The target is a 5'-nucleotidase from Micrococcales, or possibly one domain of it: MRVLITNDDGIDSPGLVTLAHVAADAGHDVIVAAPNRQYSGYSAALSGEAENGVVKTSPGRPDGLREGIESIAVHASPALIAYAAGLGAFGQRPDLLLSGINLGPNVGPAVIHSGTVGAALSASAQGIPALASSIAAEHPKHWDTAYLVLTRAFEWFTSQTQDTRVLNVNIPDVPPAELRGLRAARLATFDVDTDVVNQQIDKLLFRPFASHDVHFEDDTDAGYLARGWATMSLLRSHSHDDGAVVLPGFDTESEEVRR

The starting binder is a 120-residue nanobody, numbered sequentially along its chain: QVQLQESGGGLVQAGGSLRLSCAASGSTFRTYVMGWYRQAPGKQRELLASITYFGTTYYADSVKDRFTISRDNAKNTVYLQINSLKPEDTAVYYCNSKKLGEDFGIIDYWGQGTQVTVSS

A model of the two together, with the target as the first chain:
């Protein structure tokens, strides 16, 4: 399959290399197309520079990327890169999009603000199956653990019937010997005392309001990640709530009363 | 089943070098992370280096710049070059392979180990 690798940290991020290699090692045709600069916290923003009606590109290649993998720097936000890819801007429309590996976690409410998750959601909205990935450190040491987790998560992802859901993967920055495994997790639903949410806000140049010892619910992405598990969660990109909207006086009750 | 067999250990003088080998058999190893560990008497086993199928590496700070991990995928063999050896490097050296299984649990395989002894 044709797989596009992108991120929000930019073309020089080491996380692109590990992610590209996971897809290439699985036997796919890989291209790296990532922003020319950092776009952390851009969510699904469609921002960029155009030249003659085409998104502007320049040469770019992360250090250590395997010879033979295509690589290009794009003068656009990660979500615009995903959108443009769906229109054929980088050659053949990708069959899959992988976003990451982000330097820092994307858990709980923070997913809505993530440029990493935003690129995956933008691709999914165009019918391109997408995976977002993050490692829980600003300066990760354990790309081997990330490779281990993502190799299995990507294998599972490609074995599923594809739909509009995005697979979001978070990886602890621990040695492989200390990794507990990979868990399906719901998103954390934390209140004002979550240091994880404040860390994401701090990456966006906001300061934490208050700091307390953080307790995460055991079956959430933040909770598992804090205890040395990698996590995966399915995210919906653009859907309504299946719950009924009940309009007073217009629907079933008004008709039943007249009878 | 995966089977791992280490070789290349032995007695060496301080400042010397050894090349440890780990031959793997019994399965396809494209999805495994291969690693070298050591355990000195009375101490816990420690990770020294790891390598993915296509060459992404990690090194512990304690051995960075002295040890080099590599692999030969045609021979299904992983190597650890250990240079500038010190008496504190004396330990049993273990090869490990690691992947996530179908239940997303850790699948581990270990070799029997090879003794490295560094004389002063």
């Amino acid at each position: 399959m044709r797989v596009l690798i992108t991120n929000d940290d930019g073309i020089d991020s080491p996380g692109l290399v590990t992610l590209a290699h996971v897809a290439a090692d699985a036997g796919h045709d890989v291209i790296v197309a990532a922003p020319n600069r950092q776009y952390s916290g851009y969510s699904a923003a469609l921002s960029g520079e155009a030249e003659n009606g085409v998104v502007k590109t320049s040469p770019g290649r992360p250090d250590g990327l395997r010879e033979g993998i295509e690589s290009i720097a794009v003068h656009a936000s990660p979500a615009l890169i995903a959108y443009a890819a769906g229109l054929g801007a980088f050659g053949q429309r990708p069959d899959l999009l992988l976003s990451g590996i982000n330097l820092g976690p994307n858990v709980g409410p923070a997913v809505i603000h993530s440029g990493t998750v935003g690129a995956a959601l933008s691709a999914s909205a165009q019918g391109i199956p997408a995976l977002a990935s993050s490692i829980a450190a600003e300066h990760p040491k354990h790309w081997d653990t990330a490779y281990l987790v993502l190799t299995r998560a990507f294998e599972w992802f490609t074995s599923q019937t594809q739909d509009t859901r995005v697979l979001n993967v978070n990886i602890p920055d621990v040695p492989p010997a200390e990794l507990r495994g990979l868990r399906a997790a719901r998103l954390a639903t934390f209140d004002v005392d979550t240091d994880v949410v404040n860390q994401q806000i701090d990456k966006l140049l906001f300061r934490p309001f208050a700091s307390h010892d953080v307790h995460f619910e055991d079956d959430t992405d933040a909770g598992y990640l804090a205890r040395g598990w990698a996590t995966m969660s399915l995210l919906r990109s653009h859907s309504h709530d299946d719950g009924a909207v009940v309009l007073p006086g217009f629907d079933t009750e008004s008709e039943e009363v007249r009878r | 089943q995966v089977q791992l067999q280490e070789s290349g250990g032995g007695l060496v003088q301080a400042g010397g070098s050894l090349r440890l080998s780990c031959a793997a058999s019994g399965s396809t190893f494209r999805t495994y992370v291969m690693g070298w560990y050591r355990q000195a008497p009375g101490k816990q086993r420690e990770l020294l280096a790891s390598i993915t199928y296509f060459g992404t590496t990690y090194y512990a700070d304690s051995v960075k710049d002295r040890f080099t991990i590599s692999r030969d995928n045609a021979k299904n063999t992983v190597y650890l070059q250990i240079n500038s050896l010190k008496p504190e490097d004396t330990a049993v050296y273990y090869c490990n392979s690691k992947k996530l299984g179908e239940d997303f649990g850790i699948i581990d395989y270990w070799g029997q180990g090879t003794q490295v002894t560094v004389s002063s």

The site is largely helical. The binder's CDR1 and CDR2 lie against the target around D25 and D144–T151, while CDR3 reaches R152, W156 and the P176–L182 stretch. All structures and binding outcomes here come from computation, and none has been measured.

Trial 1 makes E102L in CDR3, and predicted binding is sharply reduced. The binder's E102 forms a backbone hydrogen bond to target R152, whereas the mutant cannot be placed reliably on the target. Leucine keeps the same backbone, so the loss may reflect removing a negative charge near that arginine.

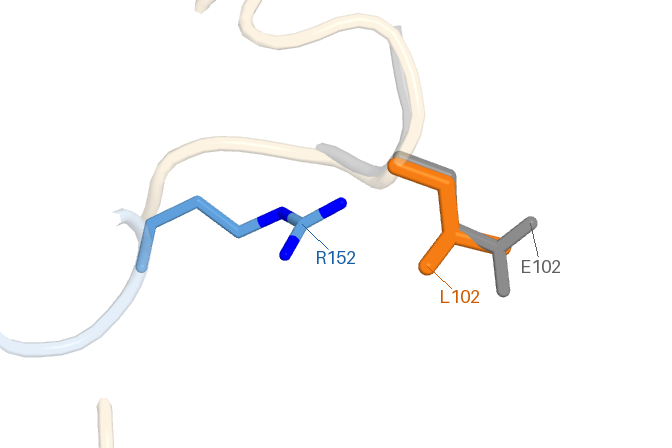
E102L with target R152; close-ups show the old side chain in gray, the new one in orange and target residues in blue. In every panel, a dashed line is a polar contact in that particular model; the discussion ignores those that don't recur across predictions.

Trial 2 makes Y32K in CDR1. Predicted binding is greatly improved. The tyrosine has no stable contact and the lysine only grazes target Y147, so the effect is probably indirect. In the neighboring CDR2, Y53 now rests on target D25, and F54 adds target H21 and A24, although framework Y37 leaves target A177. Y32K enters the baseline.

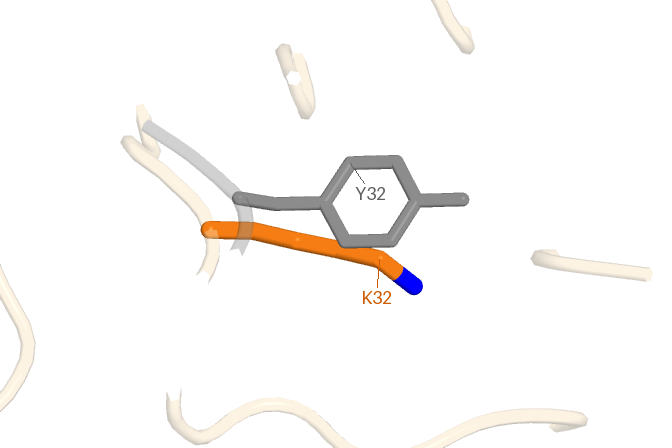
Y32K, with no target residue near enough to draw.

With T31N in CDR1, trial 3, predicted binding is improved. Asparagine keeps the threonine's contact with target T151 and adds a backbone hydrogen bond to target D25. A small, unbranched polar residue may let the loop settle closer to that acid. The baseline now carries Y32K and T31N.

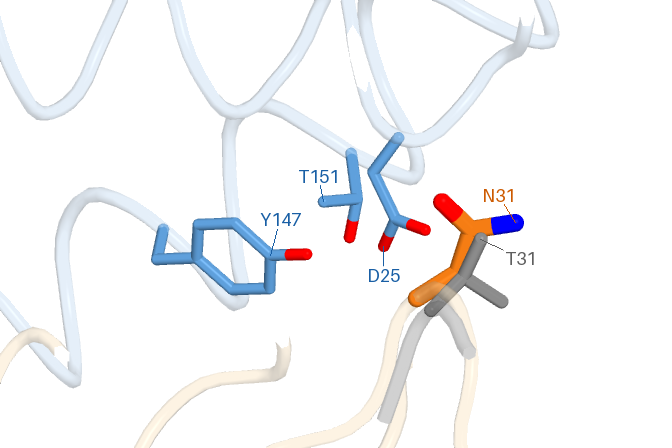
T31N with target D25, Y147 and T151.

Trial 4, Y58R in CDR2, leaves predicted binding strongly reduced. The tyrosine lies against target H142; arginine keeps that contact, hydrogen-bonds to the histidine and also reaches target D144. Yet the binder's N31 loses its bond to target D25, and F54 leaves target A24. A long, positive side chain near target K141 may cost more than the local gains return.

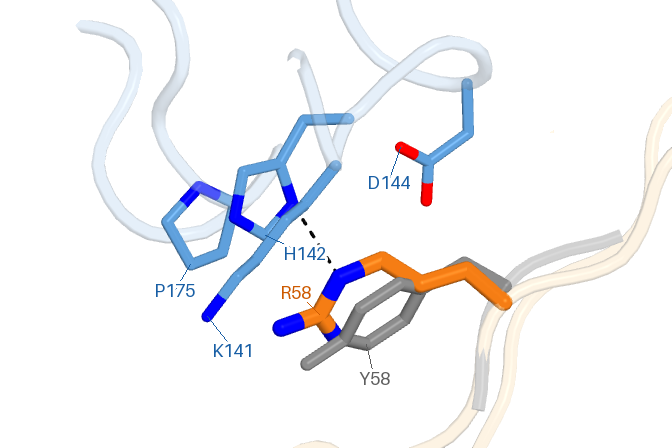
Y58R with target K141, H142, D144 and P175.

In trial 5, K32W in CDR1, predicted binding is heavily reduced. Tryptophan, like lysine, only brushes target Y147, but the binder's N31 loses its bond to target D25, Y53 leaves the same residue, and F54 leaves target A24. Both aromatics fare worse here than lysine, which suggests that a ring hinders how the nearby loops sit.

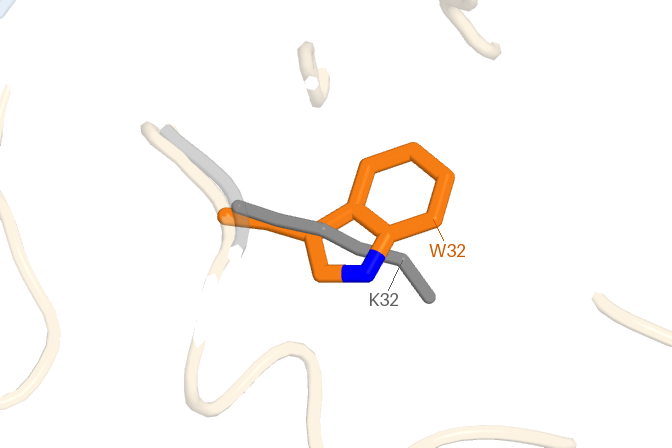
K32W, with no target residue close enough to show.

Trial 6 makes F104W in CDR3, and predicted binding is reduced. Both rings sit against target R152, W156, L182 and M232, with a main-chain hydrogen bond to L182. The binder's K98 gains target A177, but E102 loses its bond to target R152 and I106 leaves target G181. The larger ring seems to displace its neighbors in a pocket that phenylalanine already fills.

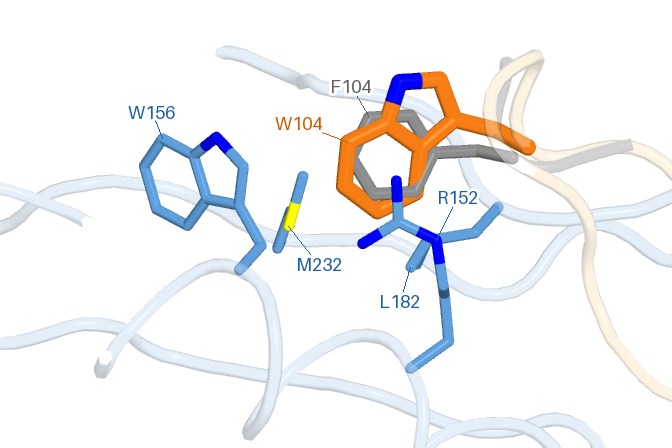
F104W with target R152, W156, L182 and M232.

For R30T in CDR1, trial 7, predicted binding is much reduced. Arginine lies against target D25, forms a salt bridge with it and hydrogen-bonds to its backbone. Threonine, short and uncharged, holds no lasting contact. The binder's N31 also loses its bond to D25, and L100 leaves target L148, so the arginine likely anchors this edge of the interface.

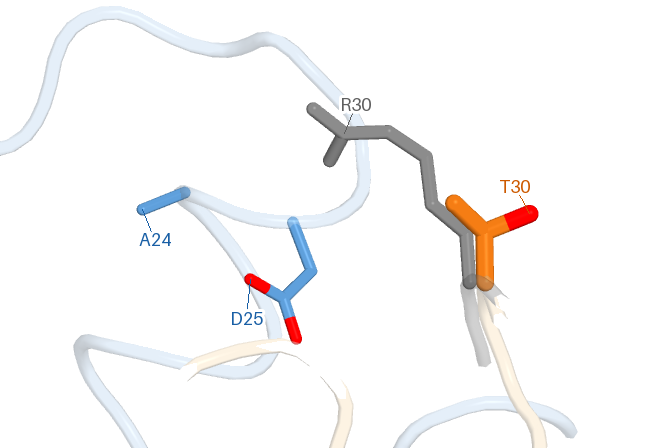
R30T with target A24 and D25.

Trial 8 makes I107A in CDR3. Predicted binding is markedly reduced, although neither side chain stays in touch with the target. Nearby, the binder's K98 trades target L148 for A177, L100 gains target V149, and I106 loses target G181. These shifts do not clearly explain so large a drop; the isoleucine may support the loop's shape.

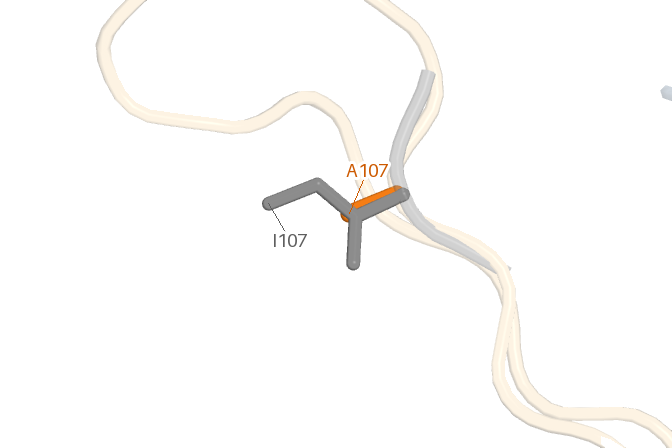
I107A, with no target residue within drawing range.

With K98Y in CDR3, trial 9, predicted binding is reduced. Tyrosine keeps the lysine's contacts with target L148 and P176 and adds A177, while the binder's L100 gains target V149. In CDR1, however, R30 loses its packing and salt bridge with target D25, and N31 loses its hydrogen bond there. The ring may tilt the binder away from that acid.

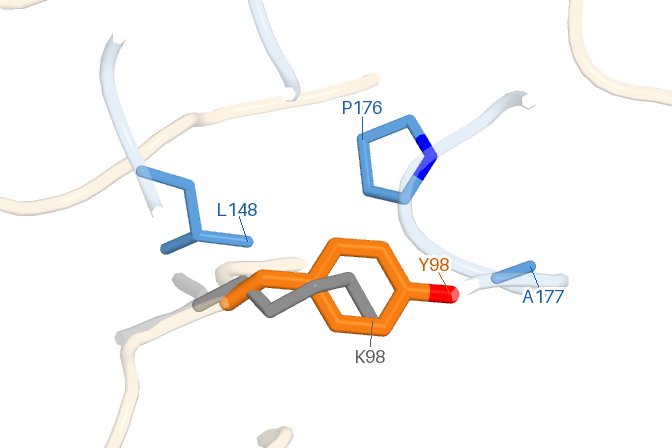
K98Y with target L148, P176 and A177.

Trial 10, Y58K in CDR2, leaves predicted binding severely reduced. The tyrosine rests on target H142, but the lysine variant has no dependable bound arrangement to inspect. Together with Y58R, this suggests that long, positive side chains suit the spot poorly, perhaps through repulsion from target K141.

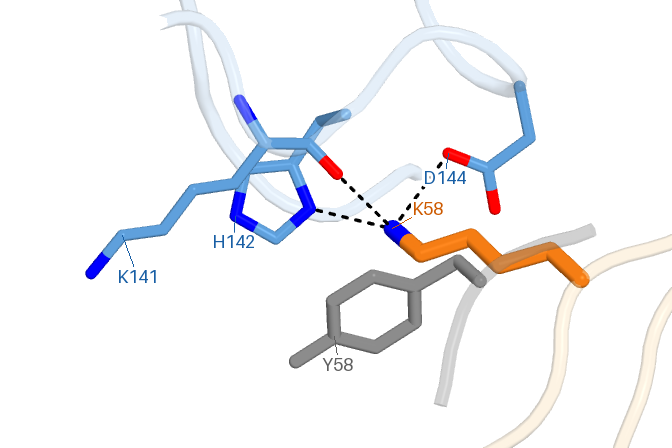
Y58K with target K141, H142 and D144.

In trial 11, Y58G in CDR2, predicted binding is improved. Glycine gives up the contact with target H142 and only skims target D144. Packing on D144 passes from the binder's V33 and S50 to T52, and framework Y37 and L47 now meet target A177. Removing the side chain apparently lets the binder seat better, without the charge of arginine or lysine. Y58G joins the baseline.

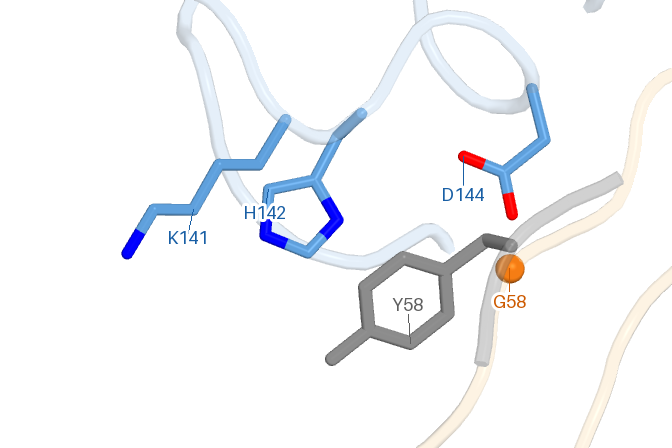
Y58G with target K141, H142 and D144.

Trial 12 makes Y53H in CDR2, and predicted binding is essentially unchanged. Histidine lies on target D25 as tyrosine does and adds a hydrogen bond to it, while the binder's N31 switches its backbone bond from D25 to target Y147. The gain and loss plausibly cancel. The baseline keeps Y53.

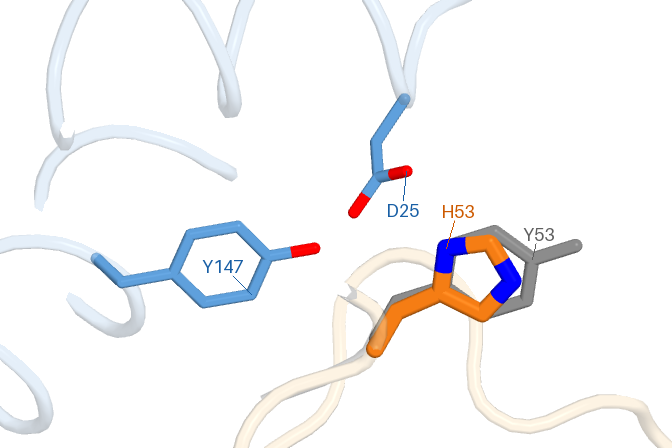
Y53H with target D25 and Y147.

For F54L in CDR2, trial 13, predicted binding is reduced. Phenylalanine covers target H21, A24, D25 and R66, and leucine misses A24. The binder's L47 gains target P176, but R30 no longer packs against target D25 and N31 loses its bond to it. A broad, flat ring probably fits this surface better than a branched chain.

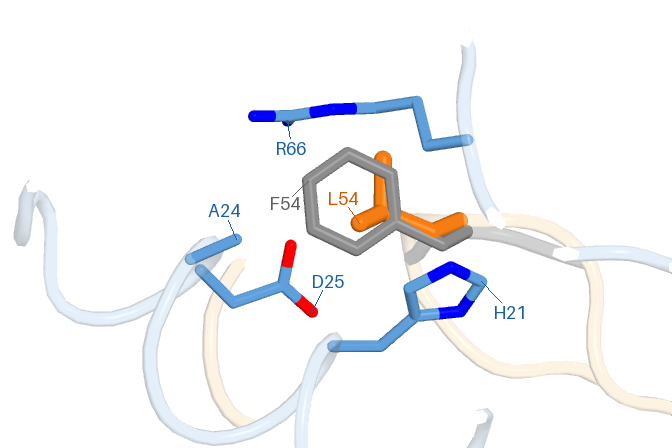
F54L with target H21, A24, D25 and R66.

Trial 14 makes N31I in CDR1. Predicted binding is greatly reduced. The asparagine's backbone bond to target D25 and its contact with target T151 both vanish, with nothing stable in their place, and the binder's F54 leaves target A24. Isoleucine and threonine both branch next to the backbone, which may hinder the loop, and isoleucine also puts a nonpolar group near an acid.

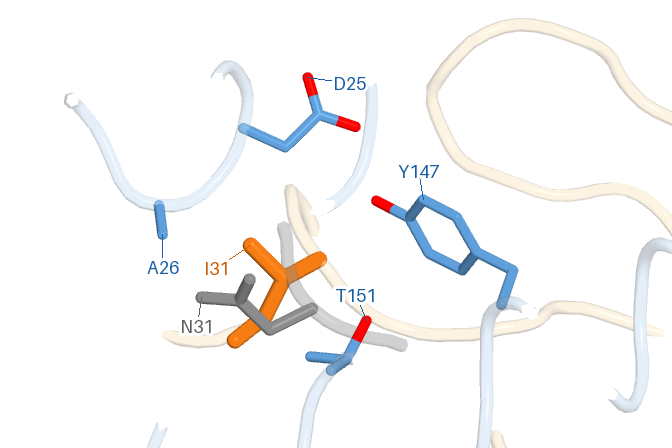
N31I with target D25, A26, Y147 and T151.

With I106W in CDR3, trial 15, predicted binding is steeply reduced. Isoleucine nestles against target L179, R180 and G181, whereas the tryptophan variant yields no trustworthy placement. The large ring is probably too bulky for this spot.

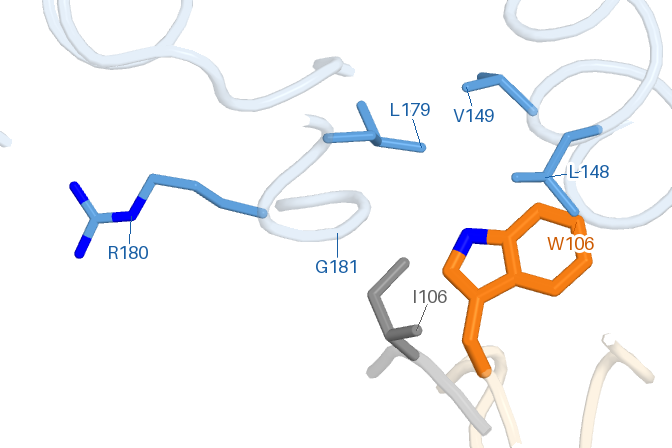
I106W laid onto the earlier design's pose, with target L148, V149, L179, R180 and G181.

The best design overall carries T31N, Y32K and Y58G. Its modelled interface is confident, and its predicted binding is greatly improved over the start: QVQLQESGGGLVQAGGSLRLSCAASGSTFRNKVMGWYRQAPGKQRELLASITYFGTTGYADSVKDRFTISRDNAKNTVYLQINSLKPEDTAVYYCNSKKLGEDFGIIDYWGQGTQVTVSS

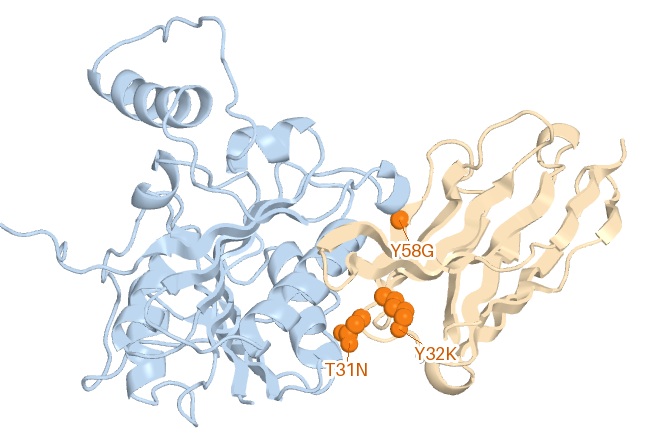
The final complex, with the target in pale blue, the binder in pale orange and side chains that differ from the start as orange spheres.

Against this target, the predictions favor a binder that holds D25 with arginine at position 30 and asparagine at 31, alongside tyrosine or histidine at 53 and phenylalanine at 54. In CDR3 they favor lysine at 98 against target L148 and P176, glutamate at 102 near target R152, phenylalanine at 104 by target W156 and L182, and isoleucine at 106 along target L179–G181. The binder's S50, T52, L100 and G101 also contact the target, but are untested.

Positions with little direct contact matter too: the predictions prefer lysine at 32, glycine at 58 and isoleucine at 107. They disfavor aromatics at 32 and 98, tryptophan at 104 or 106, long positive side chains at 58, nonpolar replacements at 31 or 102, and new local contacts that come at the expense of the hold on target D25.